The target is the OTU domain of putative OVARIAN TUMOR DOMAIN-containing deubiquitinating enzyme 8 from Arabidopsis thaliana.

Target sequence: MMKSDGNCQFRALADQLYQNSDCHELVRQEIVKQNMSLSTNSQWGDEVTLRVAADVYQVKIILITSIKLIPFMEFLPKSQKEPDKVIHMSYLAGIHFNSIYKK

Starting minibinder sequence: DELASRFRTMAEDYNVARFSPDDEEYIRTFRVLEDLIQDLASELSDDKFERAIRVIIEFITDPDADVEDAADEMEAILNQ

In silico complex, binder last:
């Protein structure tokens, strides 16, 4: 469902947050503004991106991955407030992120 | 019951694939898991889906997990 163009993490987030995967540039800019380290494009920046997104948007993120040693990850906001929403995503390592949506 | 049967088949395949040296087999099984999770999310109420995803998480994170126990637990959720 998501385009495979190197923006898949941000498109999946945009789809969950704004119901519009084309808002990925806005989501990237908001996350980069919050965390300057993402601008260096680290090799495992996808994990840092999700940690920041959980904080910025006050959401819990559940991630199912194709990495045998790490098939599940959970990202919680630092805030003591209960998260506003739970987002479910999957990650096919080296390929792309996908949204898992409720209808 | 279609979903319960799909989960049982996926769980059997996943359990084999997680110990295989064949990365392609594992990726194929993961794609099946992705599709199943999406269908569960689409068909279940929020409460049922959160319980279902927990069964999946517990199964995929525990290499000693029993396929029959996981499949029975999923079936119980789906029949509620």
């Amino acid at each position: 469902m998501m385009k495979s163009d190197g923006n898949c993490q941000f498109r999946a987030l945009a789809d969950q947050l704004y119901q519009n995967s084309d808002c990925h540039e806005l989501v990237r800019q908001e996350i980069v503004k919050q965390n300057m380290s993402l601008s260096t494009n680290s090799q495992w920046g996808d994990e840092v991106t999700l940690r920041v997104a959980a904080d910025v948007y006050q959401v819990k993120i559940i991630l199912i991955t194709s990495i045998k040693l790490i098939p599940f990850m959970e990202f919680l906001p630092k805030s003591q407030k209960e998260p506003d929403k739970v987002i479910h995503m999957s990650y096919l390592a080296g390929i792309h992120f996908n949204s898992i949506y409720k209808k | 019951d279609e979903l319960a049967s799909r989960f049982r088949t996926m769980a059997e395949d996943y359990n084999v694939a997680r110990f295989s040296p064949d990365d392609e087999e594992y990726i194929r099984t993961f794609r099946v898991l992705e599709d199943l999770i999406q269908d569960l999310a689409s068909e279940l109420s929020d409460d049922k889906f959160e319980r279902a995803i927990r069964v999946i998480i517990e199964f995929i994170t525990d290499p000693d997990a029993d396929v029959e126990d996981a499949a029975d637990e999923m079936e119980a959720i789906l029949n509620q």

All structures and binding outcomes described here are computed predictions, and none has been measured experimentally.

## Round 1: Tyr26 and Phe30

The binder's second helix receives glutamine in place of Tyr26 and serine in place of Phe30. Tyr26 rests against target Ser66 and Lys68, while Phe30 covers target Ile64, Thr65, Ser66, Tyr91 and Leu92.

The pair is predicted to be neutral, and the starting design remains the current lead. Gln26 keeps only target Lys68, and Ser30 only Ser66. New hydrogen bonds, from binder Glu34 to target His96 and from binder Gln38 to the target's Ser99 backbone, may offset the lost packing.

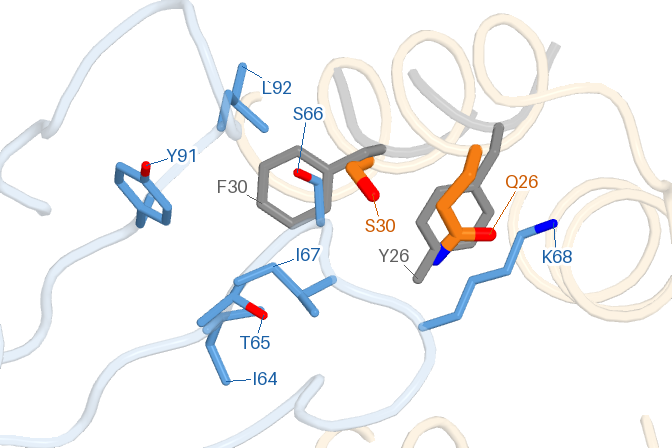
Gln26 and Ser30 near target Ser66, Lys68 and Leu92, with old side chains gray, new ones orange and target residues blue. The close-ups each come from a single predicted structure, whose polar contacts are dashed; the text goes by what most predictions agree on, which may be fewer bonds.

## Round 2: Gln38, Ile57 and Ile60

The binder takes methionine in place of Gln38, tryptophan in place of Ile57 and valine in place of Ile60. Gln38 hydrogen-bonds to the target's Tyr101 backbone, and the isoleucines together meet target Ile64, Pro71 and Phe72.

Predicted binding is weaker. The complex cannot be modelled reliably, so the cause is uncertain, although methionine cannot supply glutamine's hydrogen bond.

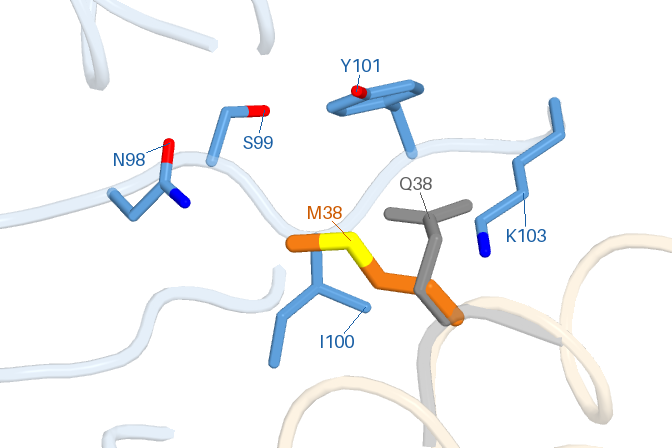
Methionine in place of Gln38, near target Ser99, Ile100 and Tyr101.

## Round 3: Ala17, Tyr26 and Phe49

This round puts aspartate in place of Ala17, glutamate in place of Tyr26 and glutamine in place of Phe49. Ala17 grazes target Lys68, Tyr26 meets target Ser66 and Lys68, and Phe49 lies against target His88.

A large predicted loss follows, with no dependable binding arrangement. Removing two aromatic rings may cost more than acids near a lysine can repay.

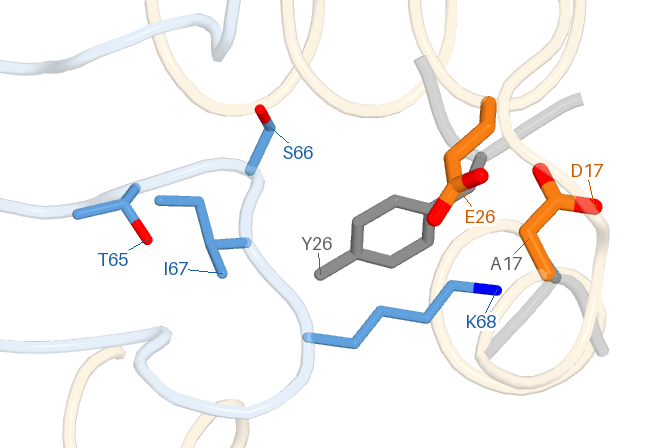
Binder swaps to Asp17 and Glu26, near target Ser66 and Lys68.

## Round 4: Ile37 and Ala41

The swaps are leucine in place of Ile37, which contacts target Ile100, and valine in place of Ala41, whose backbone hydrogen-bonds to target Lys102.

Predicted affinity rises sharply, and this design becomes the current lead. Leu37 reaches target Ile64 as well as Ile100, while Val41 trades the hydrogen bond for packing against target Ile100 and Tyr101. Elsewhere, binder Glu34 bonds to target His96 and binder Ile53 meets target His88. Fuller coverage of hydrophobic surface probably contributes, though neither swap is tested alone.

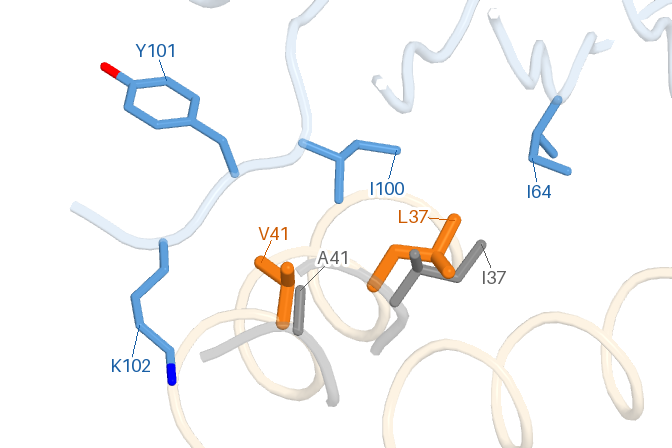
Binder swaps to Leu37 and Val41, near target Ile64, Ile100 and Tyr101.

## Round 5: Glu34, Val41 and Glu50

Next come serine in place of Glu34, tryptophan in place of Val41 and asparagine in place of Glu50. Glu34 hydrogen-bonds to target Ser90 and His96, and Glu50 to target His88. Val41 sits against target Ile100 and Tyr101.

The variant ranks far worse, and its placement is uncertain. Serine may be too short to keep glutamate's bonds, and tryptophan too bulky for valine's space.

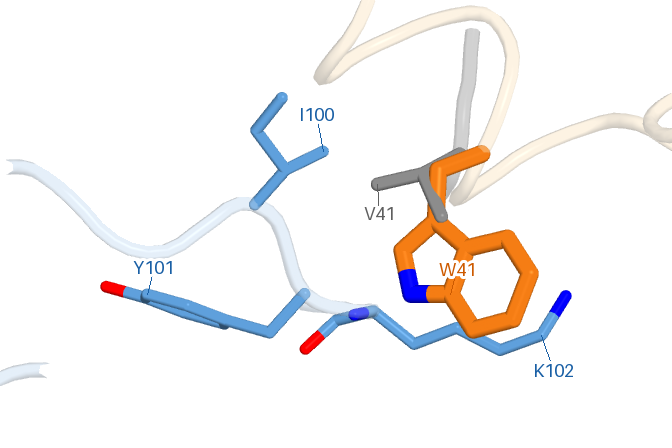
Tryptophan in place of Val41, near target Ile100, Tyr101 and Lys102.

## Round 6: Tyr26, Phe30 and Ser42

The binder receives phenylalanine in place of Tyr26, leucine in place of Phe30 and glutamate in place of Ser42. Tyr26 touches target Ser66 and Lys68, Phe30 spans target Ile64 to Ser66 and Ser90 to Leu92, and Ser42 skims target Tyr101 and Lys102.

Predicted binding is essentially unchanged, so the swaps are dropped. Phe26 preserves tyrosine's contacts, but Leu30 retains only target Ser66 and Leu92. Glu42 may compensate by meeting target Lys102 and bonding to the Lys103 backbone.

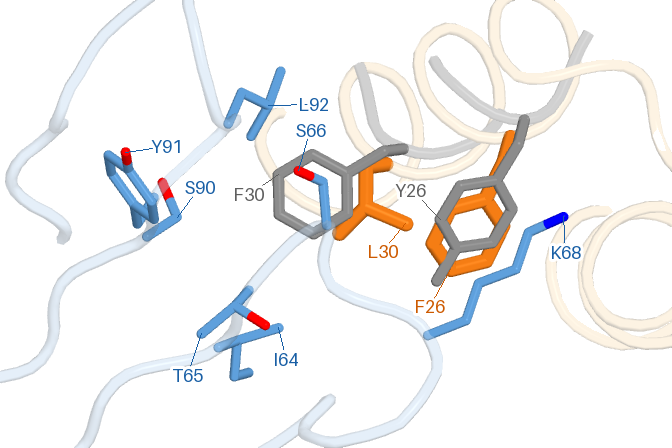
Binder swaps to Phe26 and Leu30, near target Ser66, Lys68 and Leu92.

## Round 7: Phe49 and Ile60

The binder's third helix takes tyrosine in place of Phe49, which contacts target His88, and methionine in place of Ile60, which contacts target Ile64 and Pro71.

The pair is predicted to be strongly deleterious. No trustworthy structure emerges to show whether the added hydroxyl or the longer, more flexible chain is responsible.

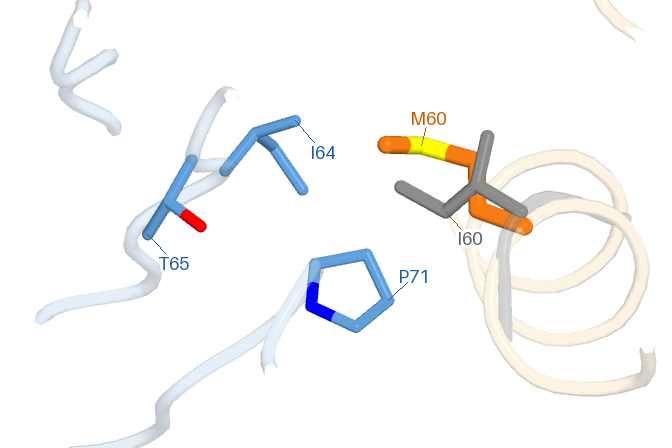
Methionine in place of Ile60, near target Ile64, Thr65 and Pro71.

## Round 8: Gln38, Phe49 and Ile53

This variant carries tyrosine in place of Gln38, aspartate in place of Phe49 and tyrosine in place of Ile53. Gln38 bonds to the target's Tyr101 backbone, and the other two lean on target His88.

Predicted affinity falls steeply, leaving the binding geometry unresolved. A charge at a nonpolar position and crowding by the new rings are both plausible causes.

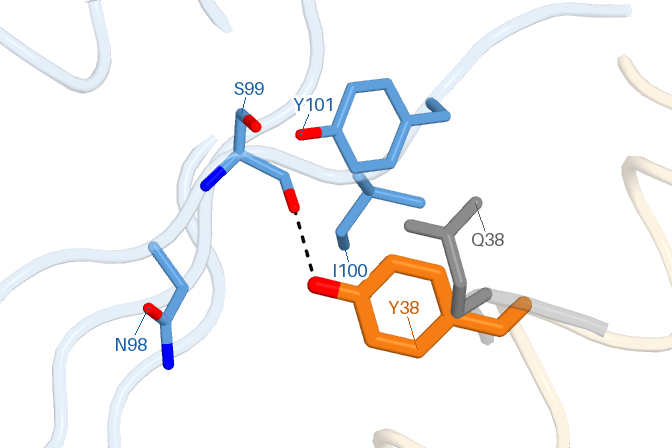
Tyrosine in place of Gln38, near target Asn98 to Tyr101.

## Round 9: Arg18 and Thr61

The swaps are aspartate in place of Arg18, which brushes target Lys68, and methionine in place of Thr61, which touches target Phe72.

The design ranks about the same, and the current lead stands. Met61 adds contact with target Pro71, but binder Ser20 and Gln38 lose their hydrogen bonds to the target, perhaps cancelling any benefit.

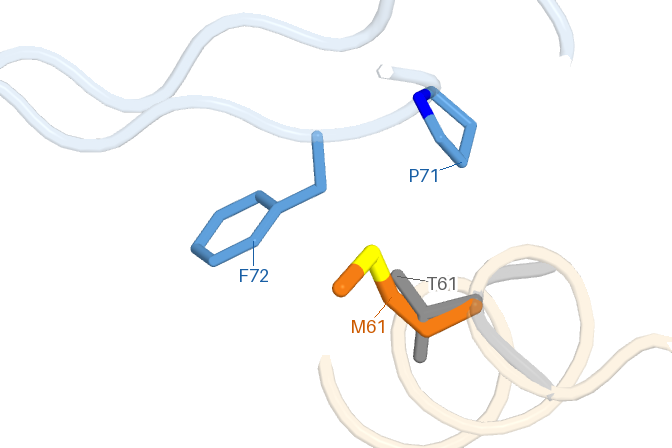
Methionine in place of Thr61, near target Pro71 and Phe72.

## Round 10: Ile27, Ser42 and Ile53

Here the binder has threonine in place of Ile27, asparagine in place of Ser42 and leucine in place of Ile53. Ile27 contacts target Leu92, Ser42 lightly touches target Tyr101 and Lys102, and Ile53 meets target His88.

A slight predicted gain makes this the current lead. Thr27 keeps target Leu92, Asn42 hydrogen-bonds to the target's Lys103 backbone, and Leu53 adds target Ile62. Binder Glu34 also bonds to target Asn98. Any of these additions could account for the small advance.

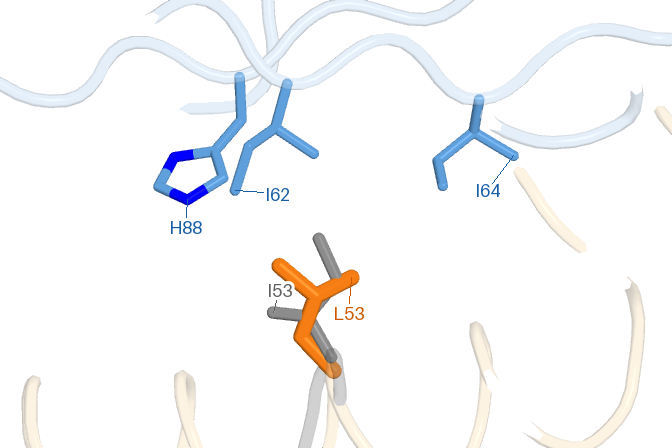
Leucine in place of Ile53, near target Ile62, Ile64 and His88.

## Round 11: Arg18, Leu37 and Gln38

This round sets lysine in place of Arg18, isoleucine in place of Leu37 and leucine in place of Gln38. Arg18 grazes target Lys68, Leu37 rests on target Ile100, and Gln38 touches target Lys103 while bonding to the Tyr101 backbone.

Predicted binding is much weaker. Lys18 and Ile37 keep their predecessors' contacts, whereas Leu38 shifts to target Met1 and Ile100. Its inability to form the hydrogen bond is a likely cost, though reversing part of round 4 may also matter.

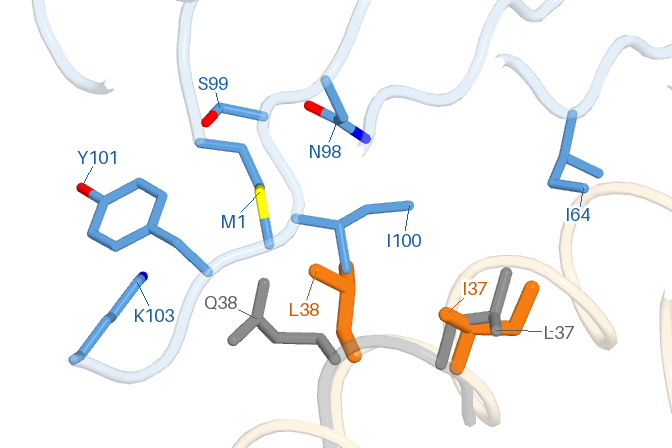
Binder swaps to Ile37 and Leu38, near target Met1, Ile100 and Tyr101.

## Round 12: Arg18 and Phe30

The binder takes glutamine in place of Arg18, at the fringe of target Lys68, and serine in place of Phe30, which bridges the target strands bearing Ile64 and Leu92.

Predicted affinity falls. Gln18 stays marginal, and Ser30 reaches only target Ser66, which points to lost packing. The same serine is tolerated in round 1, possibly because binder Glu34 gains a hydrogen bond there, whereas here it loses the one to target Asn98.

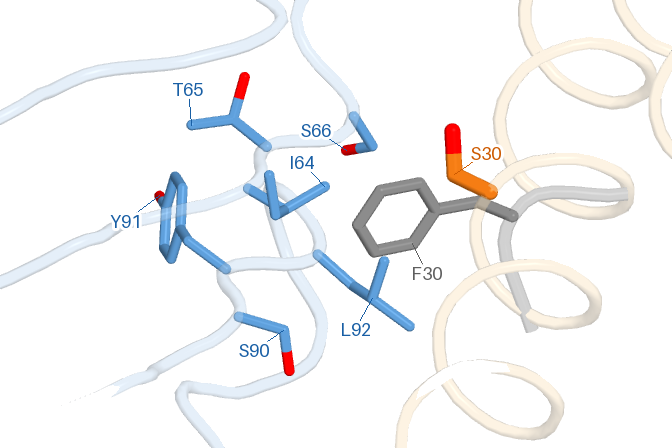
Serine in place of Phe30, near target Ile64, Ser66 and Leu92.

## Round 13: Tyr26 and Arg31

The swaps are leucine in place of Tyr26, which lies against target Ser66 and Lys68, and glutamate in place of Arg31, which contacts target Leu92.

The variant ranks slightly better and becomes the current lead. Leu26 keeps only target Lys68, and Glu31 still meets target Leu92. These contacts do not explain the improvement.

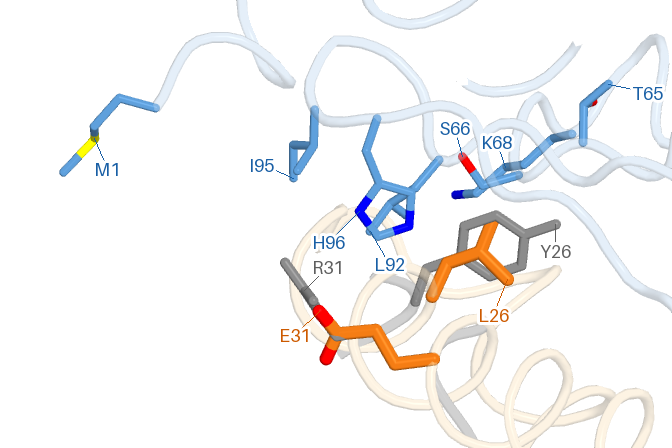
Binder swaps to Leu26 and Glu31, near target Ser66, Lys68 and Leu92.

## Round 14: Ala17, Glu34 and Gln38

Next are tryptophan in place of Ala17, arginine in place of Glu34 and leucine in place of Gln38. Ala17 scarcely reaches target Lys68. Glu34 hydrogen-bonds to target Ser90, His96 and Asn98, and Gln38 to the target's Tyr101 backbone.

The predicted loss is large, and no clear binding mode remains. The polar network probably suffers, since arginine reverses glutamate's charge and leucine's side chain cannot hydrogen-bond.

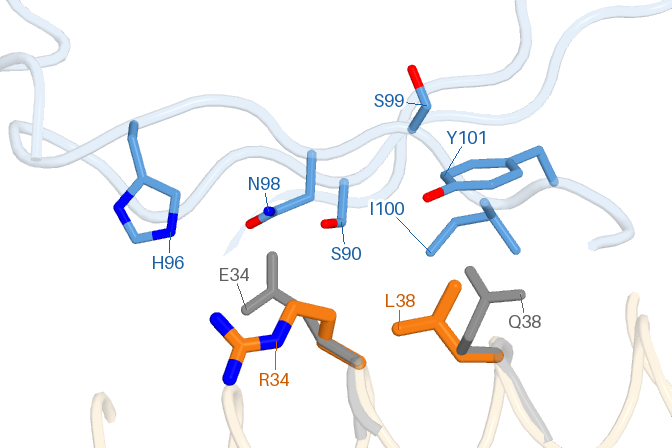
Binder swaps to Arg34 and Leu38, near target Ser90, His96, Asn98 and Tyr101.

## Round 15: Phe30, Leu33 and Thr61

This design has tryptophan in place of Phe30, serine in place of Leu33 and leucine in place of Thr61. Phe30 covers the patch around target Ile64 and Leu92, Leu33 brushes target Ile64, and Thr61 meets target Pro71 and Phe72.

It ranks far worse and cannot be placed with confidence. Tryptophan may overfill the patch, or serine may weaken the binder's own helical packing.

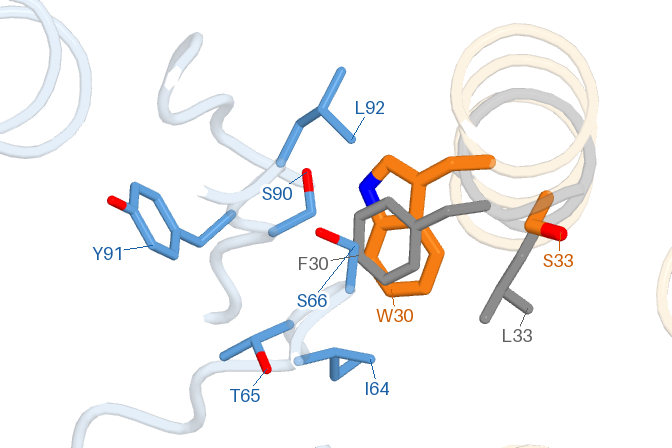
Binder swaps to Trp30 and Ser33, near target Ile64, Tyr91 and Leu92.

## Round 16: Glu31, Lys48 and Phe49

The binder receives arginine in place of Glu31, glutamine in place of Lys48 and tryptophan in place of Phe49. Glu31 touches target Leu92, Lys48 has no lasting target partner, and Phe49 rests on target His88.

The combination is predicted to be slightly beneficial and is carried forward. The restored Arg31 keeps target Leu92, and Gln48 remains unengaged. Trp49 spans target His88 and Ile100, and this broader coverage may outweigh the loss of binder Glu50's hydrogen bond to His88.

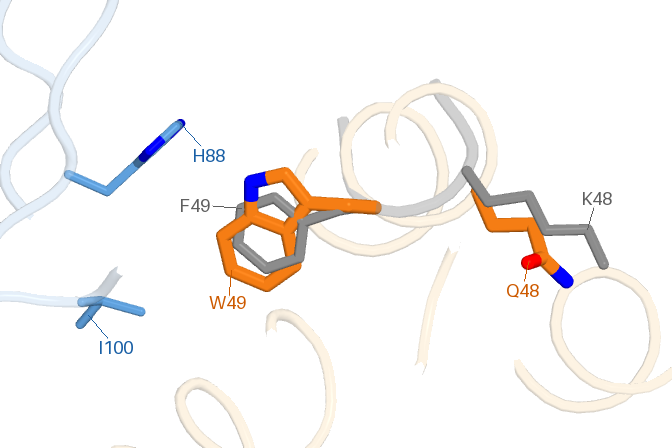
Binder swaps to Gln48 and Trp49, shown with target His88 and Ile100.

## Round 17: Ala17 and Phe30

The swaps are tyrosine in place of Ala17, which skims target Lys68, and asparagine in place of Phe30, which spans target Ile64 to Ser66 and Ser90 to Leu92.

Predicted binding is weaker. Tyr17 remains peripheral, and Asn30 holds only target Ser66. As in round 12, a small polar residue seems a poor substitute for the ring, despite a new salt bridge between binder Asp23 and target Lys68.

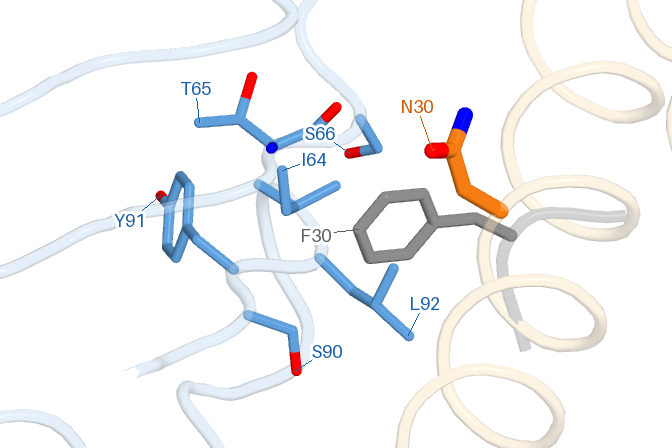
Asparagine in place of Phe30, near target Ile64, Ser66 and Leu92.

## Round 18: Leu37, Val41 and Thr61

This round puts valine in place of Leu37, asparagine in place of Val41 and tryptophan in place of Thr61. Leu37 contacts target Ile100, Val41 meets target Ile100 and Tyr101, and Thr61 touches target Pro71.

The result is a predicted loss. All those contacts persist, Asn41 adds hydrogen bonds to target Lys102, and Trp61 reaches target Phe72, but binder Ile57 loses target Ile64. Poorer hydrophobic cover around target Ile100 may outweigh the additions.

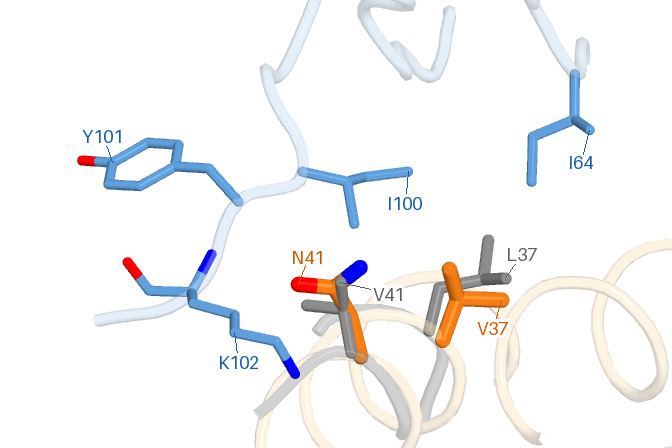
Binder swaps to Val37 and Asn41, near target Ile100, Tyr101 and Lys102.

## What the predictions favor

The best design is that of round 16, which ranks far better than the start and has a confidently modelled interface. It carries the new residues Leu26, Thr27, Leu37, Val41, Asn42, Gln48, Trp49 and Leu53.

Final sequence: DELASRFRTMAEDYNVARFSPDDEELTRTFRVLEDLLQDLVNELSDDQWERALRVIIEFITDPDADVEDAADEMEAILNQ

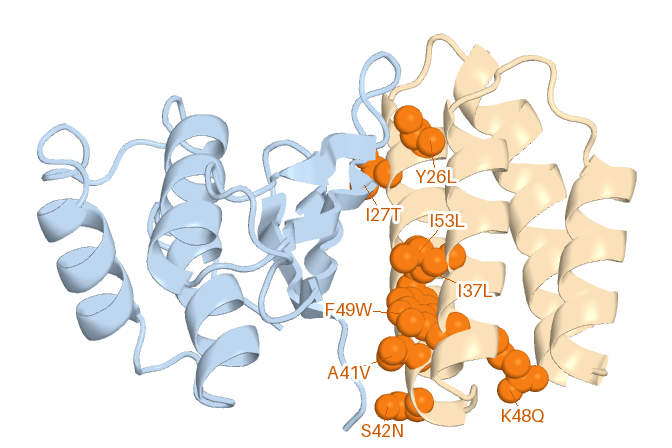
The final complex, with the target pale blue, the binder pale orange and side chains that differ from the start as orange spheres.

On the binder's second helix, the predictions favor medium-sized hydrophobic residues over target Ile100 and Tyr101, where Leu37 and Val41 jointly give the only large predicted gain. They also favor Phe30 across the target strands bearing Ile64 and Leu92, although smaller residues are tolerated in some combinations. The positions between call for polar side chains, with Glu34 bonding to target Ser90, His96 and Asn98, and Gln38 to the target's Tyr101 backbone.

On the third helix, the preferred surface is largely nonpolar. Trp49 lies over target His88 and Ile100, while Leu53, Ile57 and Ile60 cover target Ile62, Ile64, Pro71 and Phe72. Binder positions 26, 31 and 42 appear more permissive.

The predictions disfavor replacing binder Glu34, Gln38 or Ile60, as well as small polar residues at position 30, tryptophan at 30 or 41, and glutamine, aspartate or tyrosine at 49. Because every round combines swaps, each of these preferences remains an inference.